# Side-chain substitutions in a nanobody against a Pantoea LprI family protein

The nanobody covered a largely helical surface of a lysozyme inhibitor LprI family protein from Pantoea, where aromatic and aliphatic side chains lay between polar edges. All structures and effects on binding were computed, not measured.

Target sequence: MYGSQKKLGEQYAGIVVDTQRNWLKFRDGQCHLEAFAAKEGSNPYDFTTNLCIYRMDTERTAVLKLLPY

Starting nanobody: QVQLVESGGGSVQAGGSLRLSCAASGYTVSTNINGWFRQAPGKEREGVAALVAPANLYYYADSVKGRFTVSLDNAKNTVYLQMNSLKPEDTALYYCAATSGYYFTPITAGNIDYWGQGTQVTVSA

Backbone model:
């Protein structure tokens, strides 16, 4: 019983890590798309990407609170 | 109803300073995005400066960075644009802009919920 519960906990933790890694790739891609019209390295580009990251991280934090813990 | 009322525009000689104010009602400046846009005759409206107060993020167009400063006063629910070292090229109609969503882009006026009527700034050589 204890070994089976530890395996399930490790499985859950592994899914969380993979999910977060994939979400970070998605966030970075989305923010690149939002800033695509601006020249990379310009003030509009930097502001647009930073605002996008702030928005998506804020929304992600709320979603993560839905996870069992 | 949301209202944005600009003031502080006028005429000034090159090298001078002006401070624009945008008094907001029906809308809280400290929890949203506030920006300044300008439109010179024969040109498209361009984003000049913006402040995302909750994120402490600032935007300045390359042409004004180092000379213009955006700030806010929570007690007066007012956003300011301090314009120093003014140049004739800064001559334009200046608009206060606000949005409650974090989908603002300074490249275009997209996703702006509220606009002021504009205040004229004229800089003579």
């Amino acid at each position: 019983m204890y070994g089976s519960q530890k395996k399930l906990g490790e499985q859950y933790a592994g899914i969380v890590v993979d999910t977060q890694r994939n979400w970070l790739k998605f966030r970075d891609g989305q923010c690149h798309l939002e800033a695509f019209a601006a020249k990379e390295g310009s003030n509009p580009y930097d502001f647009t990407t930073n605002l996008c990251i702030y928005r998506m991280d804020t929304e992600r934090t709320a979603v993560l609170k839905l996870l069992p813990y | 109803q949301v209202q944005l009322v600009e003031s502080g525009g006028g005429s000034v000689q090159a090298g001078g300073s002006l401070r624009l104010s945008c008094a907001a009602s029906g809308y809280t400046v400290s929890t949203n995005i506030n920006g300044w846009f300008r439109q010179a005759p024969g040109k498209e409206r361009e984003g000049v400066a913006a402040l995302v107060a909750p994120a402490n993020l600032y935007y300045y167009a390359d042409s004004v960075k180092g000379r213009f400063t955006v700030s806010l006063d929570n007690a007066k629910n007012t956003v300011y644009l301090q314009m120093n070292s003014l140049k004739p090229e800064d001559t334009a109609l200046y608009y206060c802009a606000a949005t409650s969503g974090y989908y603002f882009t300074p490249i275009t006026a997209g996703n702006i919920d509220y606009w002021g009527q504009g205040t004229q700034v004229t800089v003579s050589a």

Residues were numbered sequentially along each chain, not by an antibody scheme. Target F47, L51 and Y54 formed the hydrophobic centre, flanked by N43 and P44 on one side and R55 on the other. The binder approached mainly through CDR2 and CDR3, while its framework residues Y60 and D62 hydrogen-bonded to target N43. Each variant was made from, and compared with, the current lead.

## 1. Y59F and Y102R

With Y59F and Y102R, predicted association with the target deteriorated. Binder Y59 in CDR2 had packed against target N43, P44 and F47, while Y102 in CDR3 lay against target L51, Y54 and R55. The variant could not be placed reliably. Losing the Y59 hydroxyl or bringing a positive charge near target R55 may have been responsible, and the starting design remained the current lead.

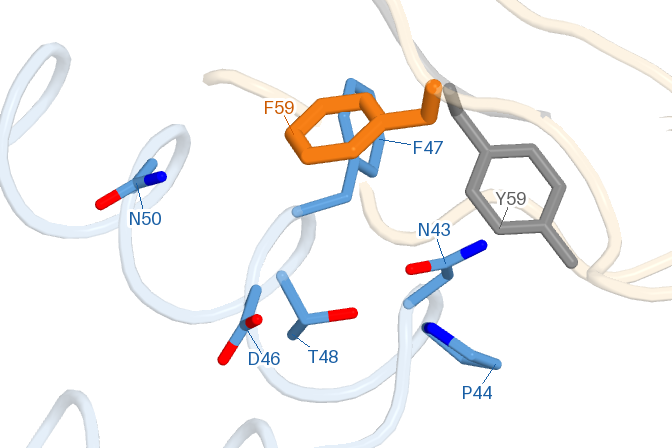
Y59F, overlaid on the earlier pose, near target N43, P44 and F47, with the old side chain gray, the new one orange and target residues blue. These views use one predicted model apiece and draw its polar contacts as dashes; the discussion ignores those that don't recur across predictions.

## 2. A55P and F104Y

Predicted affinity after A55P and F104Y stood below that of the current lead. Binder A55 in CDR2 had contacted target Y54, and F104 in CDR3 had contacted target F47. No dependable binding geometry emerged. Proline may have constrained the loop, or the added hydroxyl may have suited a hydrophobic site poorly. Neither was kept.

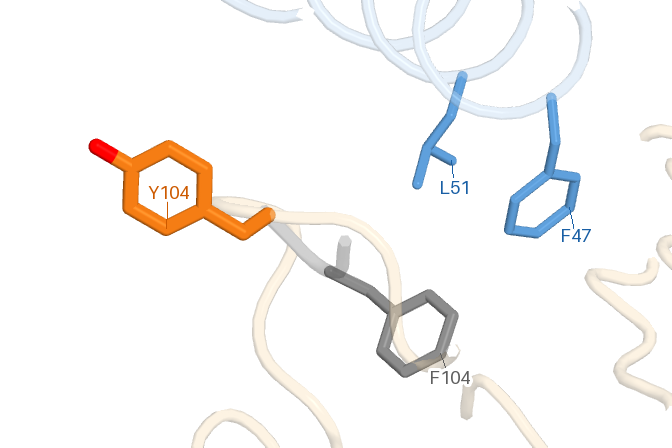
F104Y beside target F47 and L51.

## 3. Y103Q and I107T

Introducing Y103Q and I107T in CDR3 gave a predicted improvement in binding. Binder Q103 only grazed target R55, against which tyrosine had packed, and T107 retained target P44 but gave up A37 and A38. Elsewhere, binder K65 gained a hydrogen bond to target N43. Smaller, more polar residues may have suited the edge of the site, although the reduced packing did not itself explain the gain. Both were carried forward.

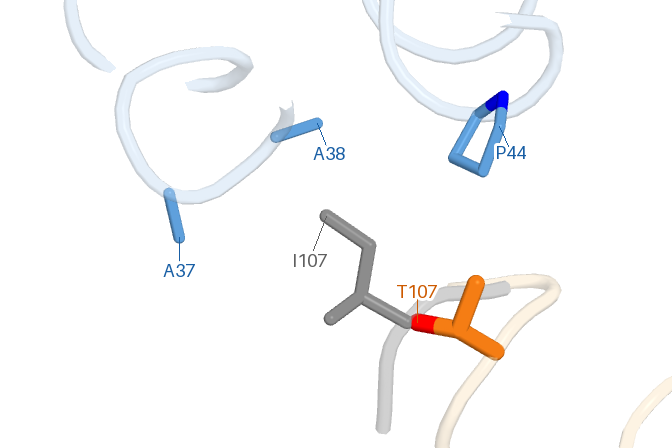
I107T near target A37, A38 and P44.

## 4. L57Y and Y59L

The L57Y/Y59L variant was predicted to bind far worse and was discarded. In CDR2, binder L57 had fitted against target F47, N50 and L51, next to the Y59 ring on target N43, P44 and F47. The variant's position on the target was uncertain. Exchanging the aliphatic and aromatic side chains probably spoiled the fit around target F47.

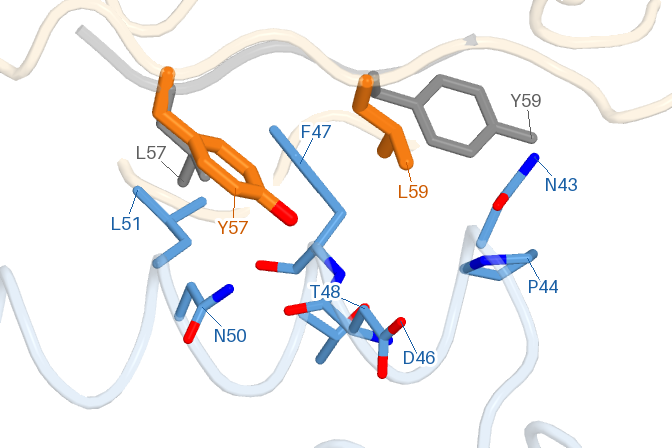
Y59L and L57Y, overlaid on the earlier pose, near target N43, P44, F47, N50 and L51.

## 5. Y59H and Y102W

With Y59H and Y102W, modelled association weakened. Binder H59 still met target N43 and F47 but lost P44, whereas W102 kept the packing on target L51, Y54 and R55. The shorter reach of histidine was a plausible cause, though an effect of tryptophan could not be excluded. The current lead was unchanged.

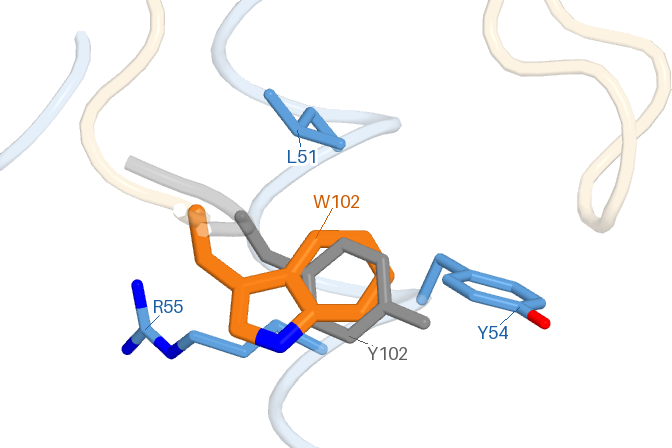
Y102W beside target L51, Y54 and R55.

## 6. Y58L, Y59S and Y102R

Computed affinity after Y58L, Y59S and Y102R fell far below that of the current lead. Binder Y58 in CDR2 had only brushed target F47, but Y59 and Y102 had covered opposite ends of the hydrophobic patch. No reliable complex was obtained, plausibly because serine left target P44 and F47 poorly covered and arginine faced target R55. None was retained.

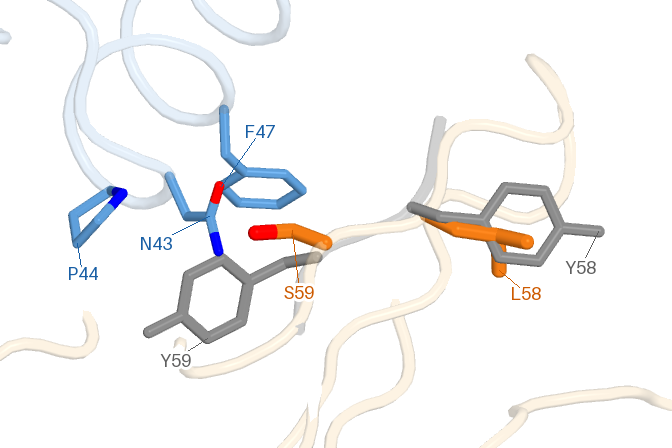
Y59S and Y58L, overlaid on the earlier pose, near target N43, P44 and F47.

## 7. Y58W, Y59M and Y102T

Adopting Y58W, Y59M and Y102T led to a large predicted loss of binding, and the variant was dropped. Its docking was unresolved. Flexible methionine probably could not reproduce the flat face of binder Y59 on target P44 and F47, nor short threonine the span of Y102 from target L51 to R55. Extra bulk at peripheral binder position 58 did not appear to compensate.

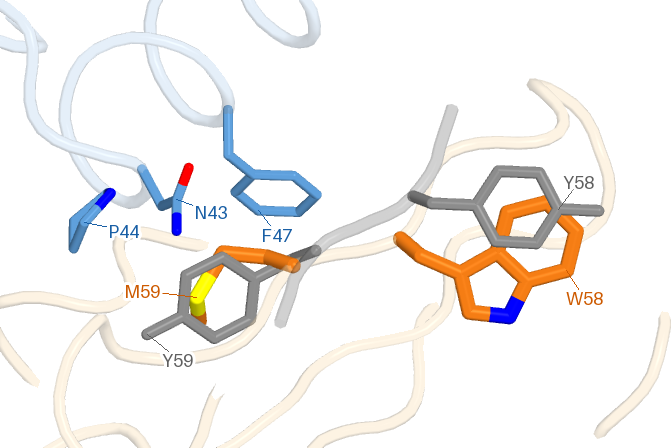
Y59M and Y58W near target N43, P44 and F47.

## 8. V52L and P54K

The V52L/P54K variant was predicted to bind better and became the current lead. Both substitutions lay in CDR2. Binder L52 packed on target Y54, whereas valine had contacted target F47 and L51. Binder K54 packed on target Y54 as proline had. Lysine's methylene chain can lie along an aromatic ring, and removing proline may have relaxed the loop, but the two contributions were not separated.

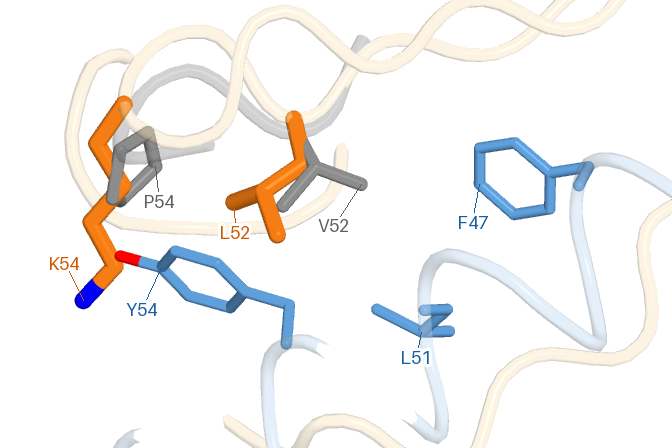
V52L and P54K near target F47, L51 and Y54.

## 9. A50I and A55Y

With A50I and A55Y, predicted association deteriorated sharply. Both alanines belonged to CDR2, binder A50 lying at the fringe of target F47 and A55 against target Y54. The variant had no well-defined placement, suggesting that at least one site lacked room for a large side chain. Both alanines were kept.

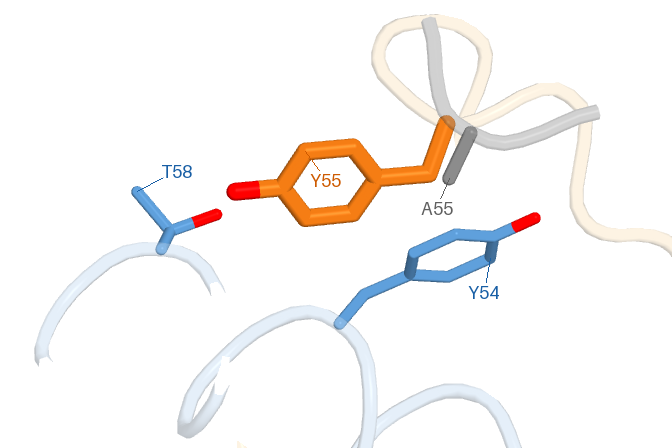
A55Y near target Y54 and T58.

## 10. I33V, G101N and F104I

Predicted affinity after I33V, G101N and F104I stood above that of the current lead, and all three were carried forward. Binder V33 in CDR1 contacted target F47 as well as L51. In CDR3, I104 packed on target L51 where phenylalanine had met F47, and N101 made no stable contact. Binder Q103 now hydrogen-bonded to target E34 and packed on R55. The smaller hydrophobic residues may have let the loops settle closer.

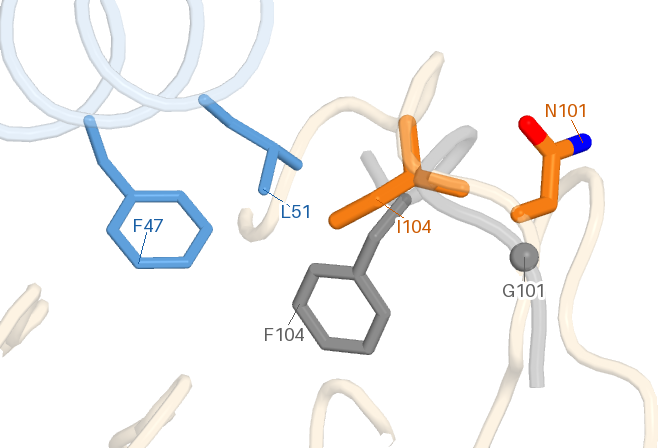
F104I and G101N, with target F47 and L51.

## 11. K54F and Y59W

Introducing K54F and Y59W produced a large predicted loss of binding. Binder K54 had rested on target Y54, and Y59 on target N43, P44 and F47, but the variant could not be positioned with confidence. Aromatic character alone seemed insufficient, and either new ring may have fitted poorly. Neither was kept.

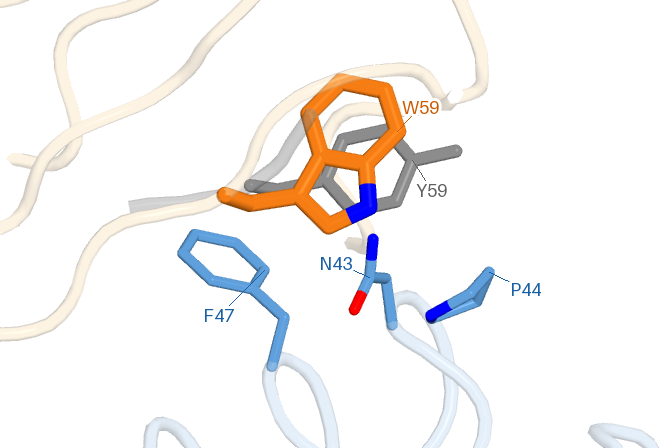
Y59W beside target N43, P44 and F47.

## 12. V33I, L52V, K54P and I104F

The variant carrying V33I, L52V, K54P and I104F, all returns to starting residues, was predicted to bind worse and was set aside. Binder V52 regained target F47 and L51, and F104 returned to F47, but I33 and P54 only skimmed target L51 and Y54, respectively. Binder Q103 lost target E34 and R55, and P106 lost target P44. This supported the earlier substitutions as a group and suggested that they influenced how CDR3 sat.

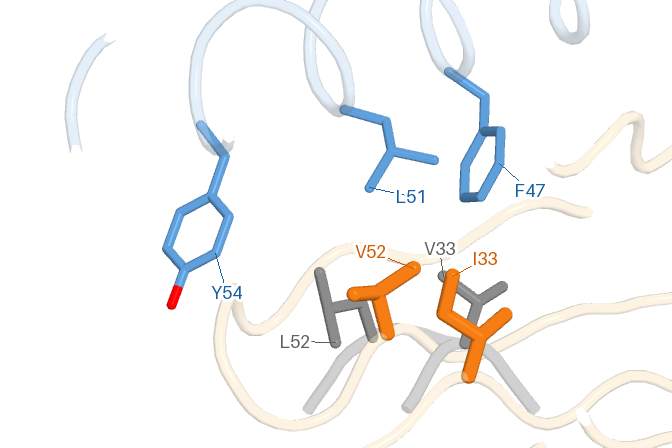
L52V and V33I near target F47, L51 and Y54.

## 13. K54S and Y59I

With K54S and Y59I, modelled association declined steeply, and the current lead stayed. No credible arrangement on the target was found. Serine offered little surface to target Y54, and branched isoleucine probably matched target N43, P44 and F47 less well than the tyrosine ring had.

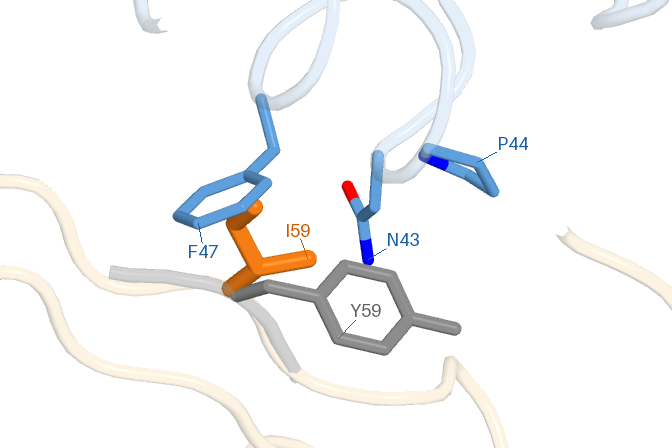
Y59I, overlaid on the earlier pose, near target N43, P44 and F47.

## 14. Y58R, Q103S and T108N

Computed affinity after Y58R, Q103S and T108N stood far below that of the current lead. Binder S103 lost glutamine's hydrogen bond to target E34 and barely reached R55, while binder K54 no longer packed on target Y54. Binder position 58 remained marginal to target F47, and position 108 in CDR3 had no lasting contact before or after. The lost interactions may have contributed, but no single substitution could be blamed, and the variant was discarded.

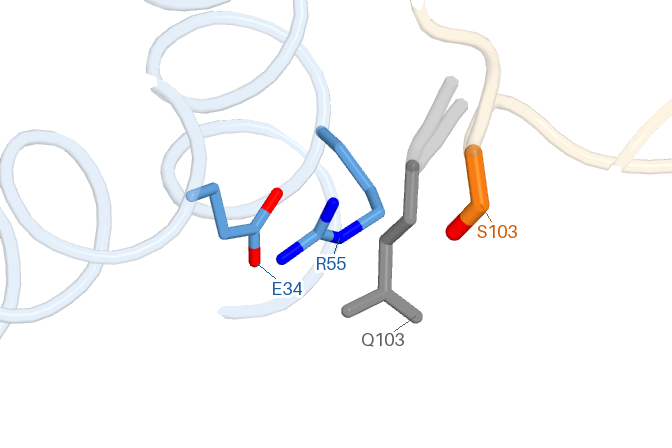
Q103S near target E34 and R55.

## 15. L52A, Q103S, T105I and T108D

Combining L52A, Q103S, T105I and T108D gave a predicted improvement in binding, and this variant became the current lead. Binder I105 packed on target A37 and T48, where threonine had only grazed T48. Binder I104 added packing on target F47 and a backbone hydrogen bond to T48, and the Y102 backbone bonded to target R55. Binder A52 left target Y54 for slight contact with F47 and L51, while D108 made no stable contact.

This time binder S103 hydrogen-bonded to target E34, so the effect of serine appeared to depend on its surroundings. Added hydrophobic surface at binder position 105 and reduced bulk at 52 may together have seated CDR3 more closely.

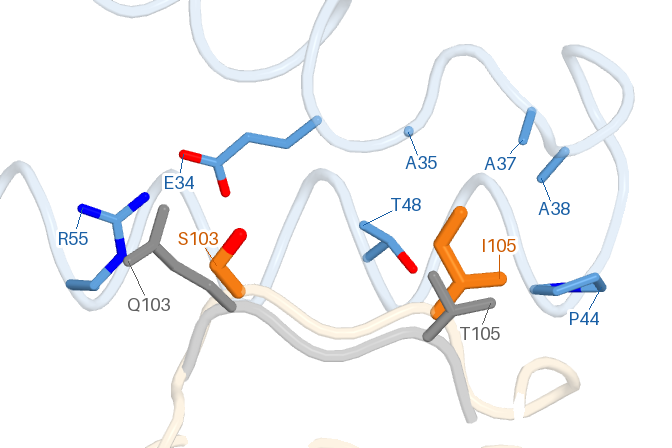
T105I and Q103S near target E34, A37, T48 and R55.

## 16. Y58R and A109P

The Y58R/A109P variant was predicted to bind about as well as the current lead and was not adopted. Binder R58, like tyrosine, scarcely reached target F47, and position 109 in CDR3 formed no steady contact with either side chain. Binder I105 lost its packing on target A37. Arginine at 58 thus seemed tolerable here, making it an unlikely sole cause of the decline in variant 14.

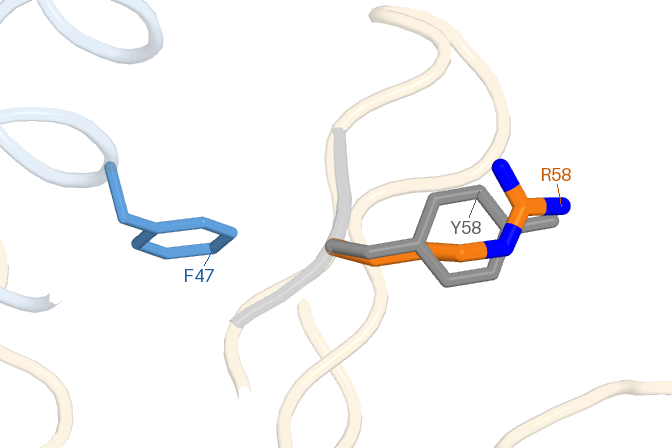
Y58R near target F47.

## The final design and the preferences of the target

Variant 15 was the best design overall. It was predicted to bind far better than the starting nanobody, with moderate confidence in the modelled interface, and carried I33V, V52A, P54K, G101N, Y103S, F104I, T105I, I107T and T108D.

Final nanobody: QVQLVESGGGSVQAGGSLRLSCAASGYTVSTNVNGWFRQAPGKEREGVAALAAKANLYYYADSVKGRFTVSLDNAKNTVYLQMNSLKPEDTALYYCAATSNYSIIPTDAGNIDYWGQGTQVTVSA

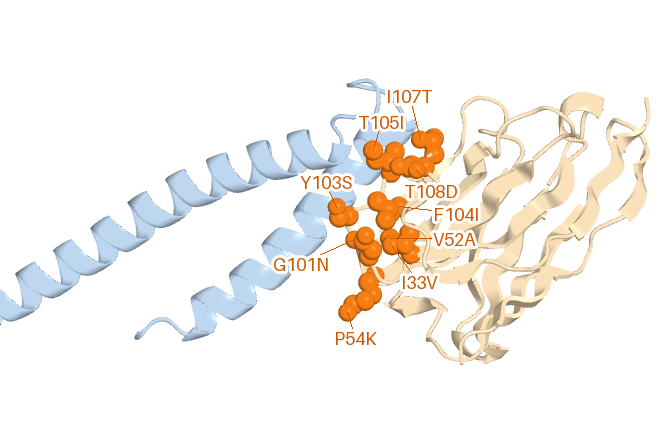
The final complex, with the target pale blue, the binder pale orange and side chains that differ from the start as orange spheres.

The predictions favored aliphatic residues at binder positions 33, 57 and 104 around target F47 and L51, with I105 reaching target A37 and T48 and P106 covering P44 and F47. Binder Y59 lay over target N43, P44 and F47, and Y102 over target L51, Y54 and R55. Every variant replacing either tyrosine fared worse, although never as a single substitution, and Y102 changed only together with Y59. Target Y54 was covered by binder K54 and A55. At the edges, the favored design used polar groups, with binder S103 bonding to target E34, the Y60 backbone and D62 bonding to target N43, and T107 resting on P44.

Because substitutions were always combined, these preferences remained inferences. The predictions favored keeping both tyrosines and closely fitting aliphatic side chains over the hydrophobic centre, while avoiding bulk at binder positions 50 and 55 and positive charge at binder position 102, opposite target R55.